# Nanobody mutations at a mixed polar and hydrophobic site on RidA

The site on the enamine deaminase RidA from Bacillales poses a mixed chemical problem. A binder must cover hydrophobic side chains on a loop and a helix while accommodating nearby charges and exposed backbone groups.

Target sequence: MKKINPDTLTSIVTSLISQIVVAPVSQLAFISGQVALNEKGELIGEGDYGLQAKQVFTNVKLALEAIATGPENIVQMKIHVVNHKPELVDSIFRAGFEVFGDQWPLTASTFIGVQALGFEEWLVEVDAIVAISH

Starting nanobody (VHH) sequence: EVQLVESGGGLVQAGGSLRLSCAASGFTISNQRMTWYRQAPGKEREWVAAIPHFVSGVYADSVKGRFTISRDNSKNTVYLQMNSLKPEDTAVYYCNVKLAGRNEGYENYWGQGTQVTVSS

Predicted complex (target, then binder):
Amino acid sequence: MKKINPDTLTSIVTSLISQIVVAPVSQLAFISGQVALNEKGELIGEGDYGLQAKQVFTNVKLALEAIATGPENIVQMKIHVVNHKPELVDSIFRAGFEVFGDQWPLTASTFIGVQALGFEEWLVEVDAIVAISH
Amino acid sequence: EVQLVESGGGLVQAGGSLRLSCAASGFTISNQRMTWYRQAPGKEREWVAAIPHFVSGVYADSVKGRFTISRDNSKNTVYLQMNSLKPEDTAVYYCNVKLAGRNEGYENYWGQGTQVTVSS
Repeated sequence: MKKINPDTLTSIVTSLISQIVVAPVSQLAFISGQVALNEKGELIGEGDYGLQAKQVFTNVKLALEAIATGPENIVQMKIHVVNHKPELVDSIFRAGFEVFGDQWPLTASTFIGVQALGFEEWLVEVDAIVAISH
Repeated sequence: EVQLVESGGGLVQAGGSLRLSCAASGFTISNQRMTWYRQAPGKEREWVAAIPHFVSGVYADSVKGRFTISRDNSKNTVYLQMNSLKPEDTAVYYCNVKLAGRNEGYENYWGQGTQVTVSS
């Protein structure tokens, strides 16, 4: 998997994401948008962006484990945050690093604010595209 | 030439404190992920703390609440404040940066390391 950050694009974000990811692919896996629900369907961290983000990234990790792969094979992530404000960037990424540690994936990423998710109490949703190669 | 130079290690009693420094040259740390690792004798190098751009410090569970990573962009230097030190913290501490490479990928650069020894 190649991660490309050309001089013609900003380097200010490359500690968190990669501008371009090129993957050799035999299979693609699509991880549905994960929200802050545990395996019993209980909301974790009501009203708390950081706690919800931690459960969301935990669920992404569990999805990767279910297909016998790791975060290094994620090509793209999209991070959706309800009523995003810039100060939430810290809370969301800290949660990601708490789950993945030094294995935090440098993926082709989108981080955007949204008005709402599927239900009112859901504050963070992350989906992912994963490349599987030989 | 990219260089990382660690300093501030030493011998300290359990419960004590040390502040490690990592002086960087050949690049600007301001938008980079700066990381501390450590390696005890006979063990694999382990991740300790990181400070990505736009993100406050993140920590391994074994050091959370005791260690604080910070940066001073004006001095191009990263710090690791280590409080409530334990004998288990005895290791060589390394500073690391992942820089986006010109030929693709990310290049890892390491300092020489600084020894921390915590006596019981």

All structures and binding outcomes here are computed predictions, with no measurements behind them. Numbering is sequential along each chain and follows no antibody scheme. Mutations always refer to the binder, whose three variable loops are CDR1, CDR2 and CDR3. Each variant is built on and compared with the running best, initially the starting nanobody.

## 1. V55L and R102A

Binder Val55 in CDR2 rests against target Leu16, Phe93 and Arg94, while binder Arg102 in CDR3 forms a salt bridge with target Asp7. The modeled complex suggests that V55L with R102A loosens binding.

The longer leucine keeps target Phe93 but trades Leu16 and Arg94 for Val89, Asp90 and Phe97. The alanine only grazes target Asn5. Altered packing or the missing salt bridge could be responsible.

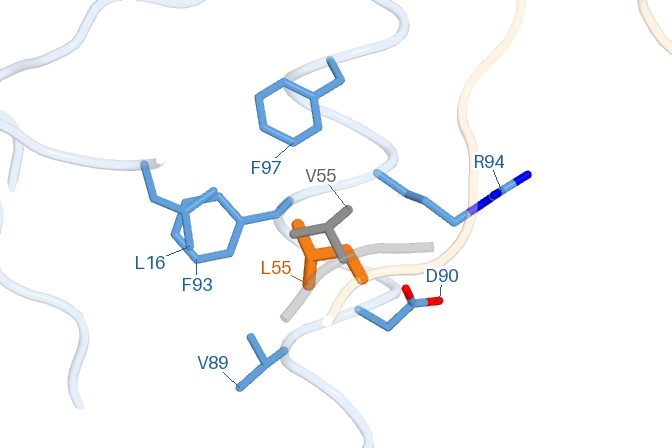
V55L near target Leu16, Phe93 and Phe97, with the old side chain gray, the new one orange and target residues blue. Only one of the repeated predictions is pictured each time, with dashes for its possible hydrogen bonds; the text follows the consensus of the predictions, so the two can differ.

## 2. R33L, V58M and E104Q

Binder Arg33 in CDR1 and Val58 in CDR2 both contact target Phe97, and Val58 also meets target Arg94. Binder Glu104 in CDR3 lies against target Lys2. The verdict on R33L, V58M and E104Q is a large predicted loss.

No reliable pose emerges, so the new contacts are unknown. Changing two partners of the same aromatic ring may disrupt the fit.

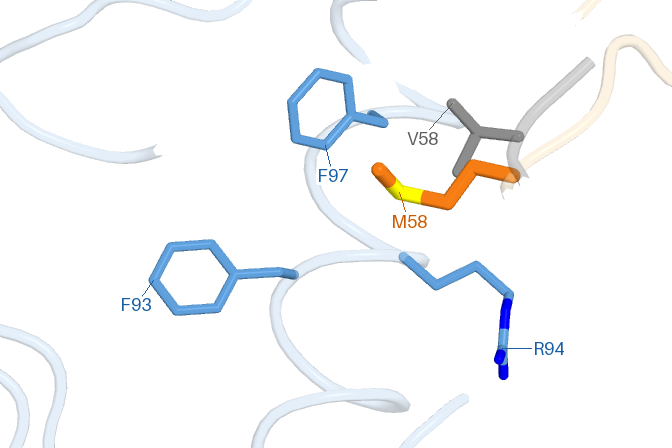
V58M beside target Phe93, Arg94 and Phe97.

## 3. R33W, E104Q and G105K

Binder Arg33 and Glu104 touch target Phe97 and Lys2, respectively, and binder Gly105 in CDR3 pairs backbone to backbone with target Lys3. With R33W, E104Q and G105K, the binder is expected to bind far more weakly than the running best.

Its placement is uncertain. Tryptophan may be too bulky, and the mutations shift charge unfavorably beside two target lysines, but neither explanation is isolated.

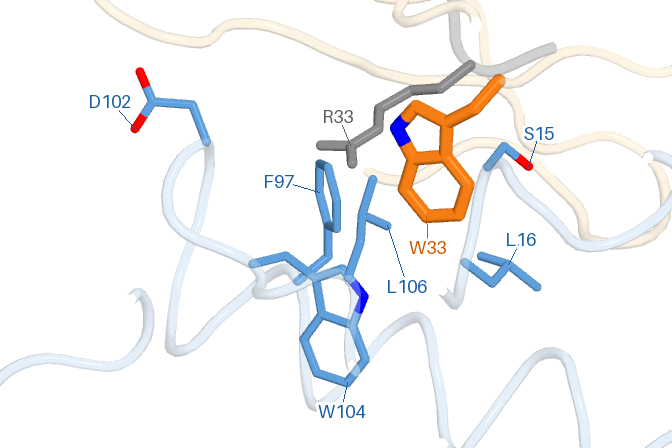
R33W among target Ser15, Leu16, Phe97 and Trp104.

## 4. G57L, E104R and Y106G

Binder Gly57 in CDR2 skims target Arg94, and binder Glu104 meets target Lys2. Binder Tyr106 in CDR3 contacts target Lys3, Thr14 and Leu106, and hydrogen-bonds to Asn5 and the backbone of Thr14 and Ile17. The model suggests that G57L, E104R and Y106G severely hinder recognition.

The complex cannot be modeled with confidence. Deleting such a well-connected side chain as the tyrosine is a plausible cause, though the other mutations may contribute.

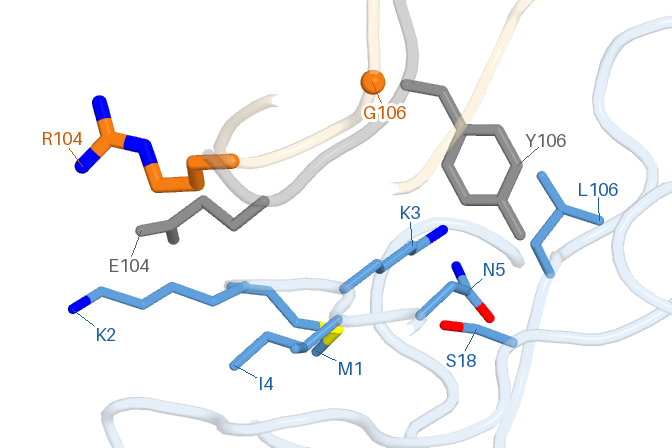
Y106G and E104R, laid onto the earlier design's pose, near target Lys2, Lys3, Asn5 and Leu106.

## 5. G57D and R102Y

Binder Gly57 sits at the margin of target Arg94, and binder Arg102 pairs with target Asp7. G57D with R102Y is a large loss for predicted binding.

No dependable geometry results. The salt bridge cannot survive, and aspartate may restrict a backbone conformation that glycine permits, but both explanations are conjecture.

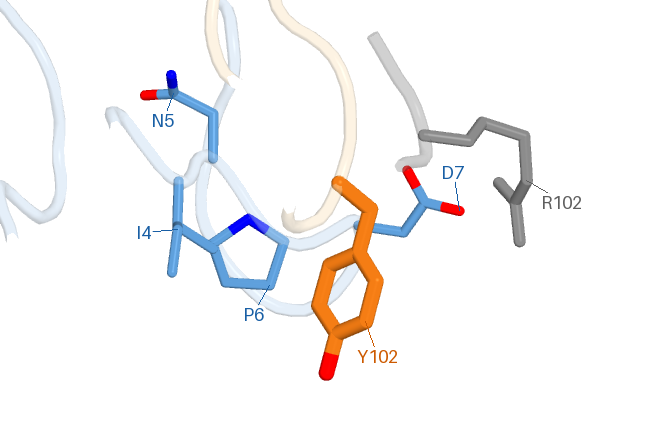
R102Y near target Asn5, Pro6 and Asp7.

## 6. N31Q and Y106T

Binder Asn31 in CDR1 contacts target Ile12, while binder Tyr106 bridges target Lys3, Asn5, Thr14, Ile17 and Leu106. With the running best as the baseline, N31Q and Y106T lower predicted affinity.

The glutamine keeps target Ile12 and adds a hydrogen bond to Ser11, and binder Tyr37 in the framework now meets target Asp102. The threonine makes no lasting contact. It is probably too short to replace the tyrosine's ring and distant hydroxyl.

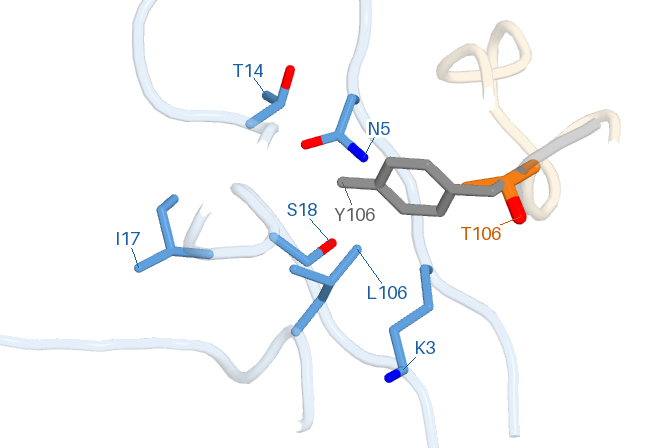
Y106T near target Lys3, Asn5, Thr14 and Ile17.

## 7. R33K and P52V

Binder Arg33 contacts target Phe97, and binder Pro52 in CDR2 rests against target Leu16 and Phe97. The modeled complex suggests that R33K with P52V loosens binding.

The valine retains both partners, while the lysine leaves target Phe97 and gains a backbone hydrogen bond with Ser15. Other hydrogen bonds shift, and binder Val55 loses target Leu16. Preserving charge and hydrophobicity appears insufficient, perhaps because the flat guanidinium or rigid proline also matters.

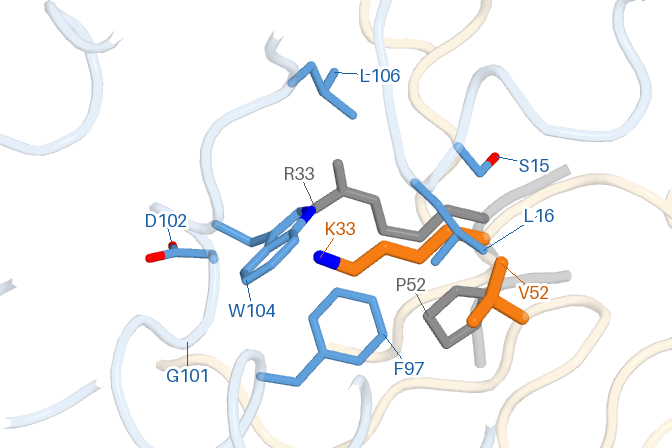
R33K and P52V beside target Ser15, Leu16 and Phe97.

## 8. F54Y and S56G

In CDR2, binder Phe54 covers target Ile12 and Leu16, and binder Ser56 hydrogen-bonds to target Asp90 and Arg94. The computed verdict on F54Y with S56G is a loss.

The tyrosine keeps target Ile12 but exchanges Leu16 for Val13. Glycine retains only the backbone hydrogen bond to target Asp90, and binder His53 loses its bond to target Ser15. Removing the serine hydroxyl is a likely cost, although the ring's shift may also count.

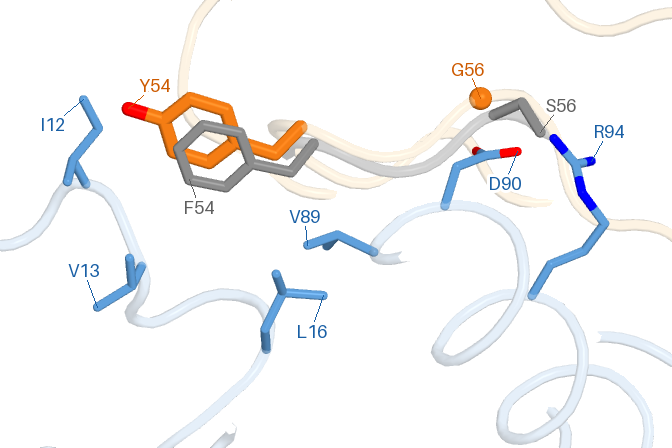
F54Y and S56G near target Ile12, Leu16, Asp90 and Arg94.

## 9. P52T, F54N and A100T

Binder Pro52 and Phe54 together cover target Ile12, Leu16 and Phe97, and binder Ala100 in CDR3 touches target Asn5. The variant with P52T, F54N and A100T is predicted to bind far more weakly than the running best.

It yields no trustworthy pose. Two polar replacements facing a hydrophobic patch could explain this, since burying polar groups without partners is costly.

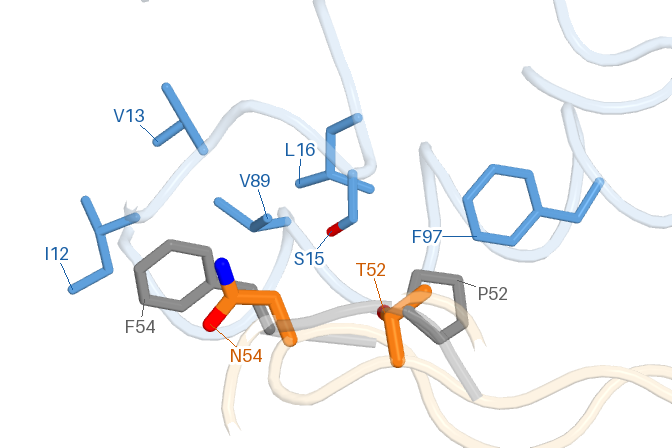
F54N and P52T beside target Ile12, Leu16 and Phe97.

## 10. F54L and Y106S

Binder Phe54 lies against target Ile12 and Leu16, and binder Tyr106 reaches target Lys3, Asn5, Thr14, Ile17 and Leu106. The model suggests that F54L with Y106S hinders recognition.

The leucine only brushes target Ile12 and Val13, and the serine holds no stable contact. New interactions, including a salt bridge from binder Glu104 to target Lys2, do not compensate. As with threonine, a short hydroxyl side chain seems a poor substitute for tyrosine.

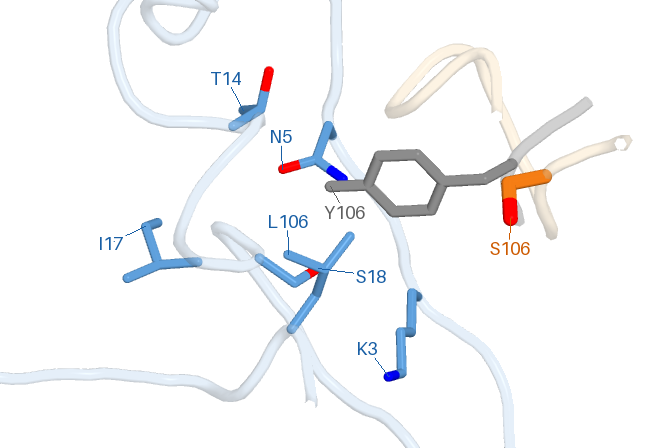
Y106S near target Lys3, Asn5, Thr14 and Ile17.

## 11. G101R and G105N

In CDR3, binder Gly101 has no persistent target partner, and binder Gly105 pairs with the backbone of target Lys3. G101R with G105N is a gain for predicted binding, and both mutations enter the running best.

The asparagine hydrogen-bonds to the backbone of target Met1 and Lys3 and rests against Lys2, which binder Glu104 releases. The arginine finds no regular partner. The contacts point to an amide suiting the exposed backbone, though replacing either glycine could also stiffen the loop.

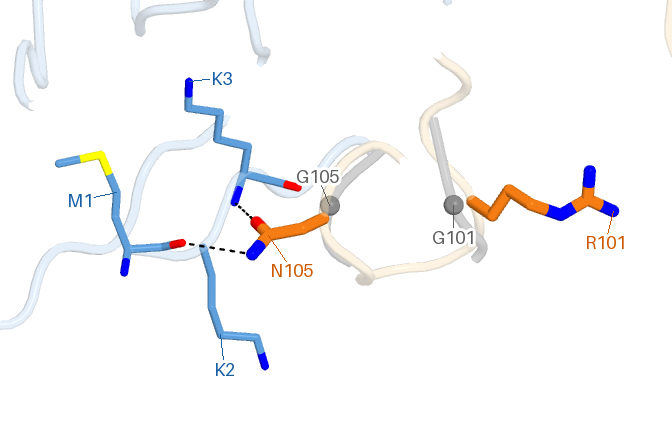
G105N and G101R, with target Met1, Lys2 and Lys3.

## 12. V55Q, G57W and K98A

Binder Val55 contacts target Leu16, Phe93 and Arg94. Binder Gly57 and Lys98, the latter in CDR3, lightly touch target Arg94 and Asp102, respectively. Against the running best, V55Q, G57W and K98A sharply lower predicted affinity.

The pose is unresolved. A polar amide may suit the valine's hydrophobic surroundings poorly, and tryptophan may crowd the loop.

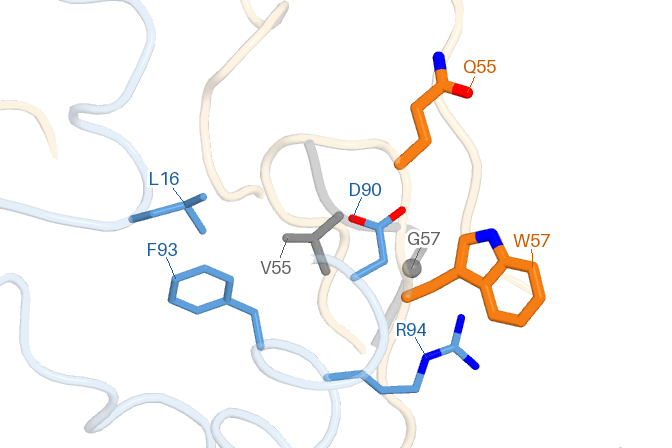
V55Q and G57W near target Leu16, Phe93 and Arg94.

## 13. N31D and R33S

Binder Asn31 contacts target Ile12, and binder Arg33 now lies against target Ser15 and Phe97. The modeled complex suggests that N31D with R33S loosens binding.

The aspartate makes only glancing contacts. The serine hydrogen-bonds to the backbone of target Ser15 but does not reach Phe97, and binder Pro52 loses target Leu16. Reduced coverage of the hydrophobic patch probably outweighs the added polar contact.

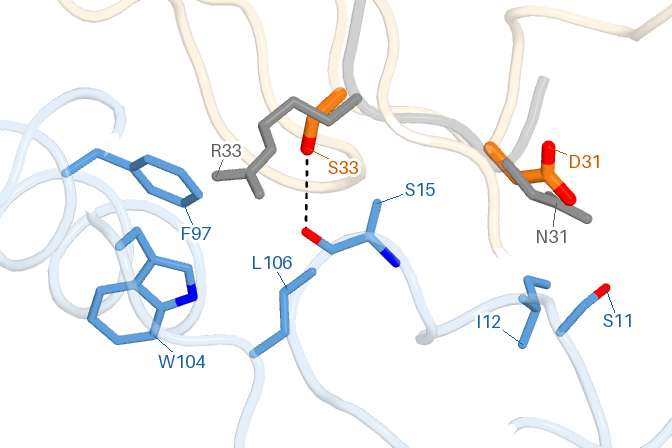
R33S and N31D near target Ile12, Ser15 and Phe97.

## 14. S56P, E104D and Y106E

Binder Ser56 hydrogen-bonds to target Asp90, and binder Glu104 grazes target Lys3. Binder Tyr106 engages target Lys3, Asn5, Thr14, Ile17 and Leu106. The computed verdict on S56P, E104D and Y106E is a large loss.

No credible complex emerges. Proline lacks both the hydroxyl and the backbone NH of serine, and glutamate replaces an aromatic ring with a charge, so two attachment points may fail together.

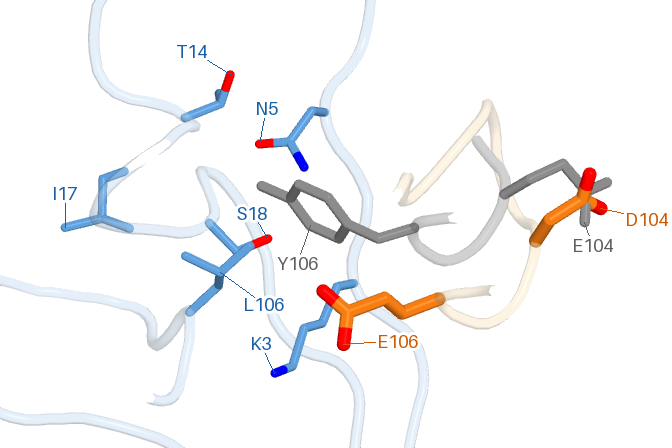
Y106E and E104D near target Lys3, Asn5, Thr14 and Leu106.

## 15. P52A and E104D

Binder Pro52 contacts target Leu16 and Phe97, whereas binder Glu104 only skirts target Lys3. With P52A and E104D, the binder is expected to bind more weakly than the running best.

The alanine keeps target Phe97 but loses Leu16, and binder His53 loses its backbone hydrogen bond to target Ser15. The aspartate remains peripheral. The proline is the likelier source of the difference, perhaps because it also shapes CDR2.

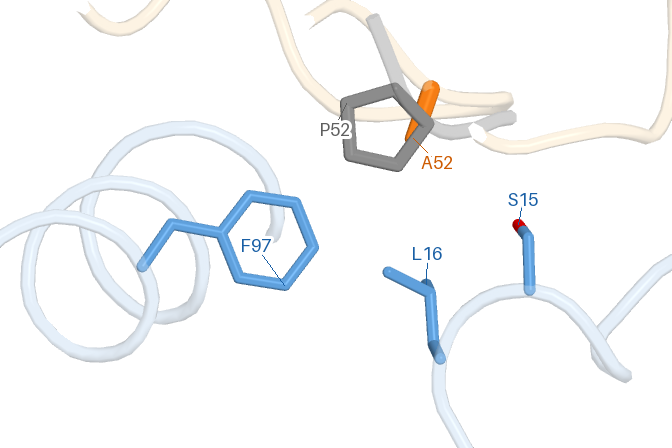
P52A beside target Ser15, Leu16 and Phe97.

## 16. F54L and E104R

Binder Phe54 covers target Ile12 and Leu16, and binder Glu104 is in marginal contact with target Lys3. The model suggests that F54L with E104R leaves recognition essentially unchanged, and neither mutation is retained.

The leucine skims target Ile12 and Val13, the arginine stays peripheral, and binder Asn31 loses target Ile12. The contacts do not explain why thinner packing is tolerated. Unless the mutations offset each other, this result further implicates the loss of binder Tyr106 in variants 4 and 10.

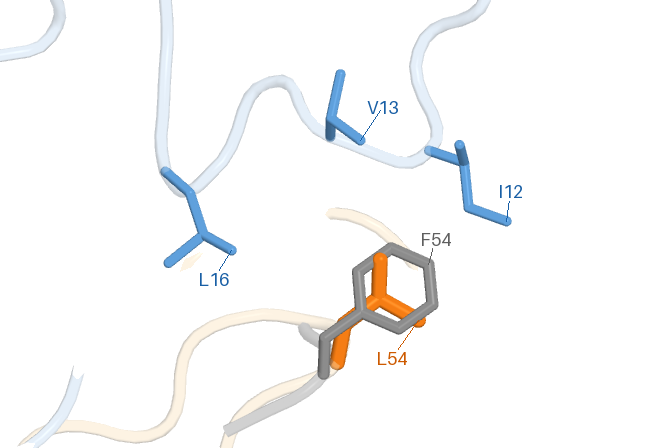
F54L beside target Ile12, Val13 and Leu16.

## 17. H53R, R102A and E107K

Binder His53 in CDR2 touches target Ile12 and makes a backbone hydrogen bond with Ser15. In CDR3, binder Arg102 now only grazes target Asp7, and binder Glu107 has no stable partner. H53R, R102A and E107K together are a gain for predicted binding, and all are carried forward.

The new arginine keeps the bond to target Ser15 but leaves Ile12. The alanine lightly touches target Ile4 through Asp7, and the lysine remains unengaged. Binder Ala100 gains target Thr14, and binder Arg101 pairs backbone to backbone with target Asn5.

CDR3 may be settling closer, although no single mutation can be credited. R102A also appears in the weaker-scoring variant 1, where it removes a salt bridge and accompanies V55L.

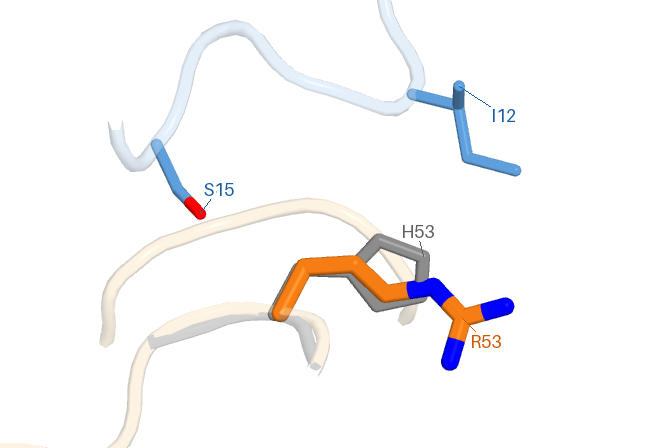
H53R beside target Ile12 and Ser15.

## 18. F54Y, S56E and R101H

Binder Phe54 covers target Ile12 and Leu16, binder Ser56 hydrogen-bonds to target Asp90 and Arg94, and binder Arg101 pairs with the backbone of target Asn5. With the running best as the baseline, F54Y, S56E and R101H lower predicted affinity.

The tyrosine and histidine preserve their predecessors' contacts. The glutamate forms a salt bridge with target Arg94 but also approaches target Asp90. Repulsion between the carboxylates may outweigh the new ion pair.

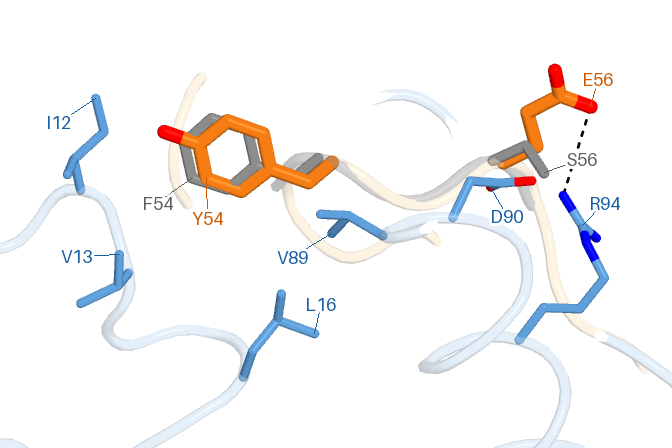
F54Y and S56E near target Ile12, Leu16, Asp90 and Arg94.

## The best design and what the predictions favor

The best design is variant 17, which carries H53R, G101R, R102A, G105N and E107K. Its predicted binding is far better than that of the starting nanobody, and its modeled interface is moderately confident.

Final sequence: EVQLVESGGGLVQAGGSLRLSCAASGFTISNQRMTWYRQAPGKEREWVAAIPRFVSGVYADSVKGRFTISRDNSKNTVYLQMNSLKPEDTAVYYCNVKLARANENYKNYWGQGTQVTVSS

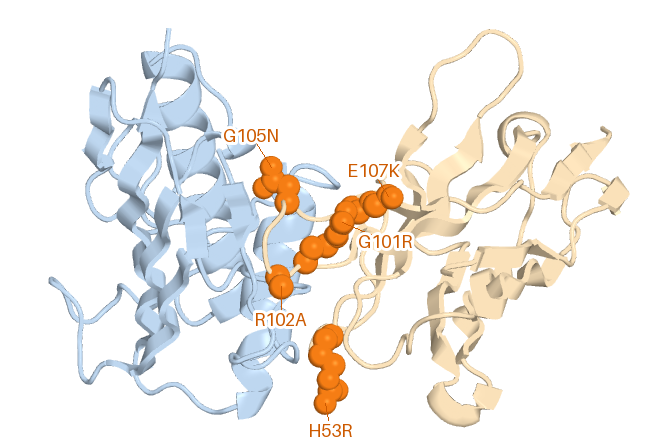
The whole final complex, with the target pale blue, the binder pale orange and side chains that differ from the start as orange spheres.

Because every variant combines mutations, individual preferences remain inferences. Around target Leu16, Phe93 and Phe97, the predictions favor close packing by binder Pro52, Val55 and Val58, with the long side chain of Arg33 alongside. Binder position 54 appears to suit a hydrophobic residue, either phenylalanine or leucine. At position 56, a small neutral hydroxyl serves both target Asp90 and Arg94. In the unvaried framework, binder Trp47 meets target Gly101 and Asp102, and binder Lys64 pairs with target Glu98.

Along the target's N-terminal segment, the predictions favor binder Tyr106, which combines an aromatic surface with a far-reaching hydroxyl. They also favor hydrogen bonds to the target backbone, such as those from binder Asn105 and the main chain of Arg101. Charge at binder position 104 and a salt bridge from position 102 appear less important.

The predictions argue against shortening binder Tyr106, replacing Arg33, Pro52 or Gly57, facing the hydrophobic patch with small polar groups, and placing a carboxylate beside target Asp90.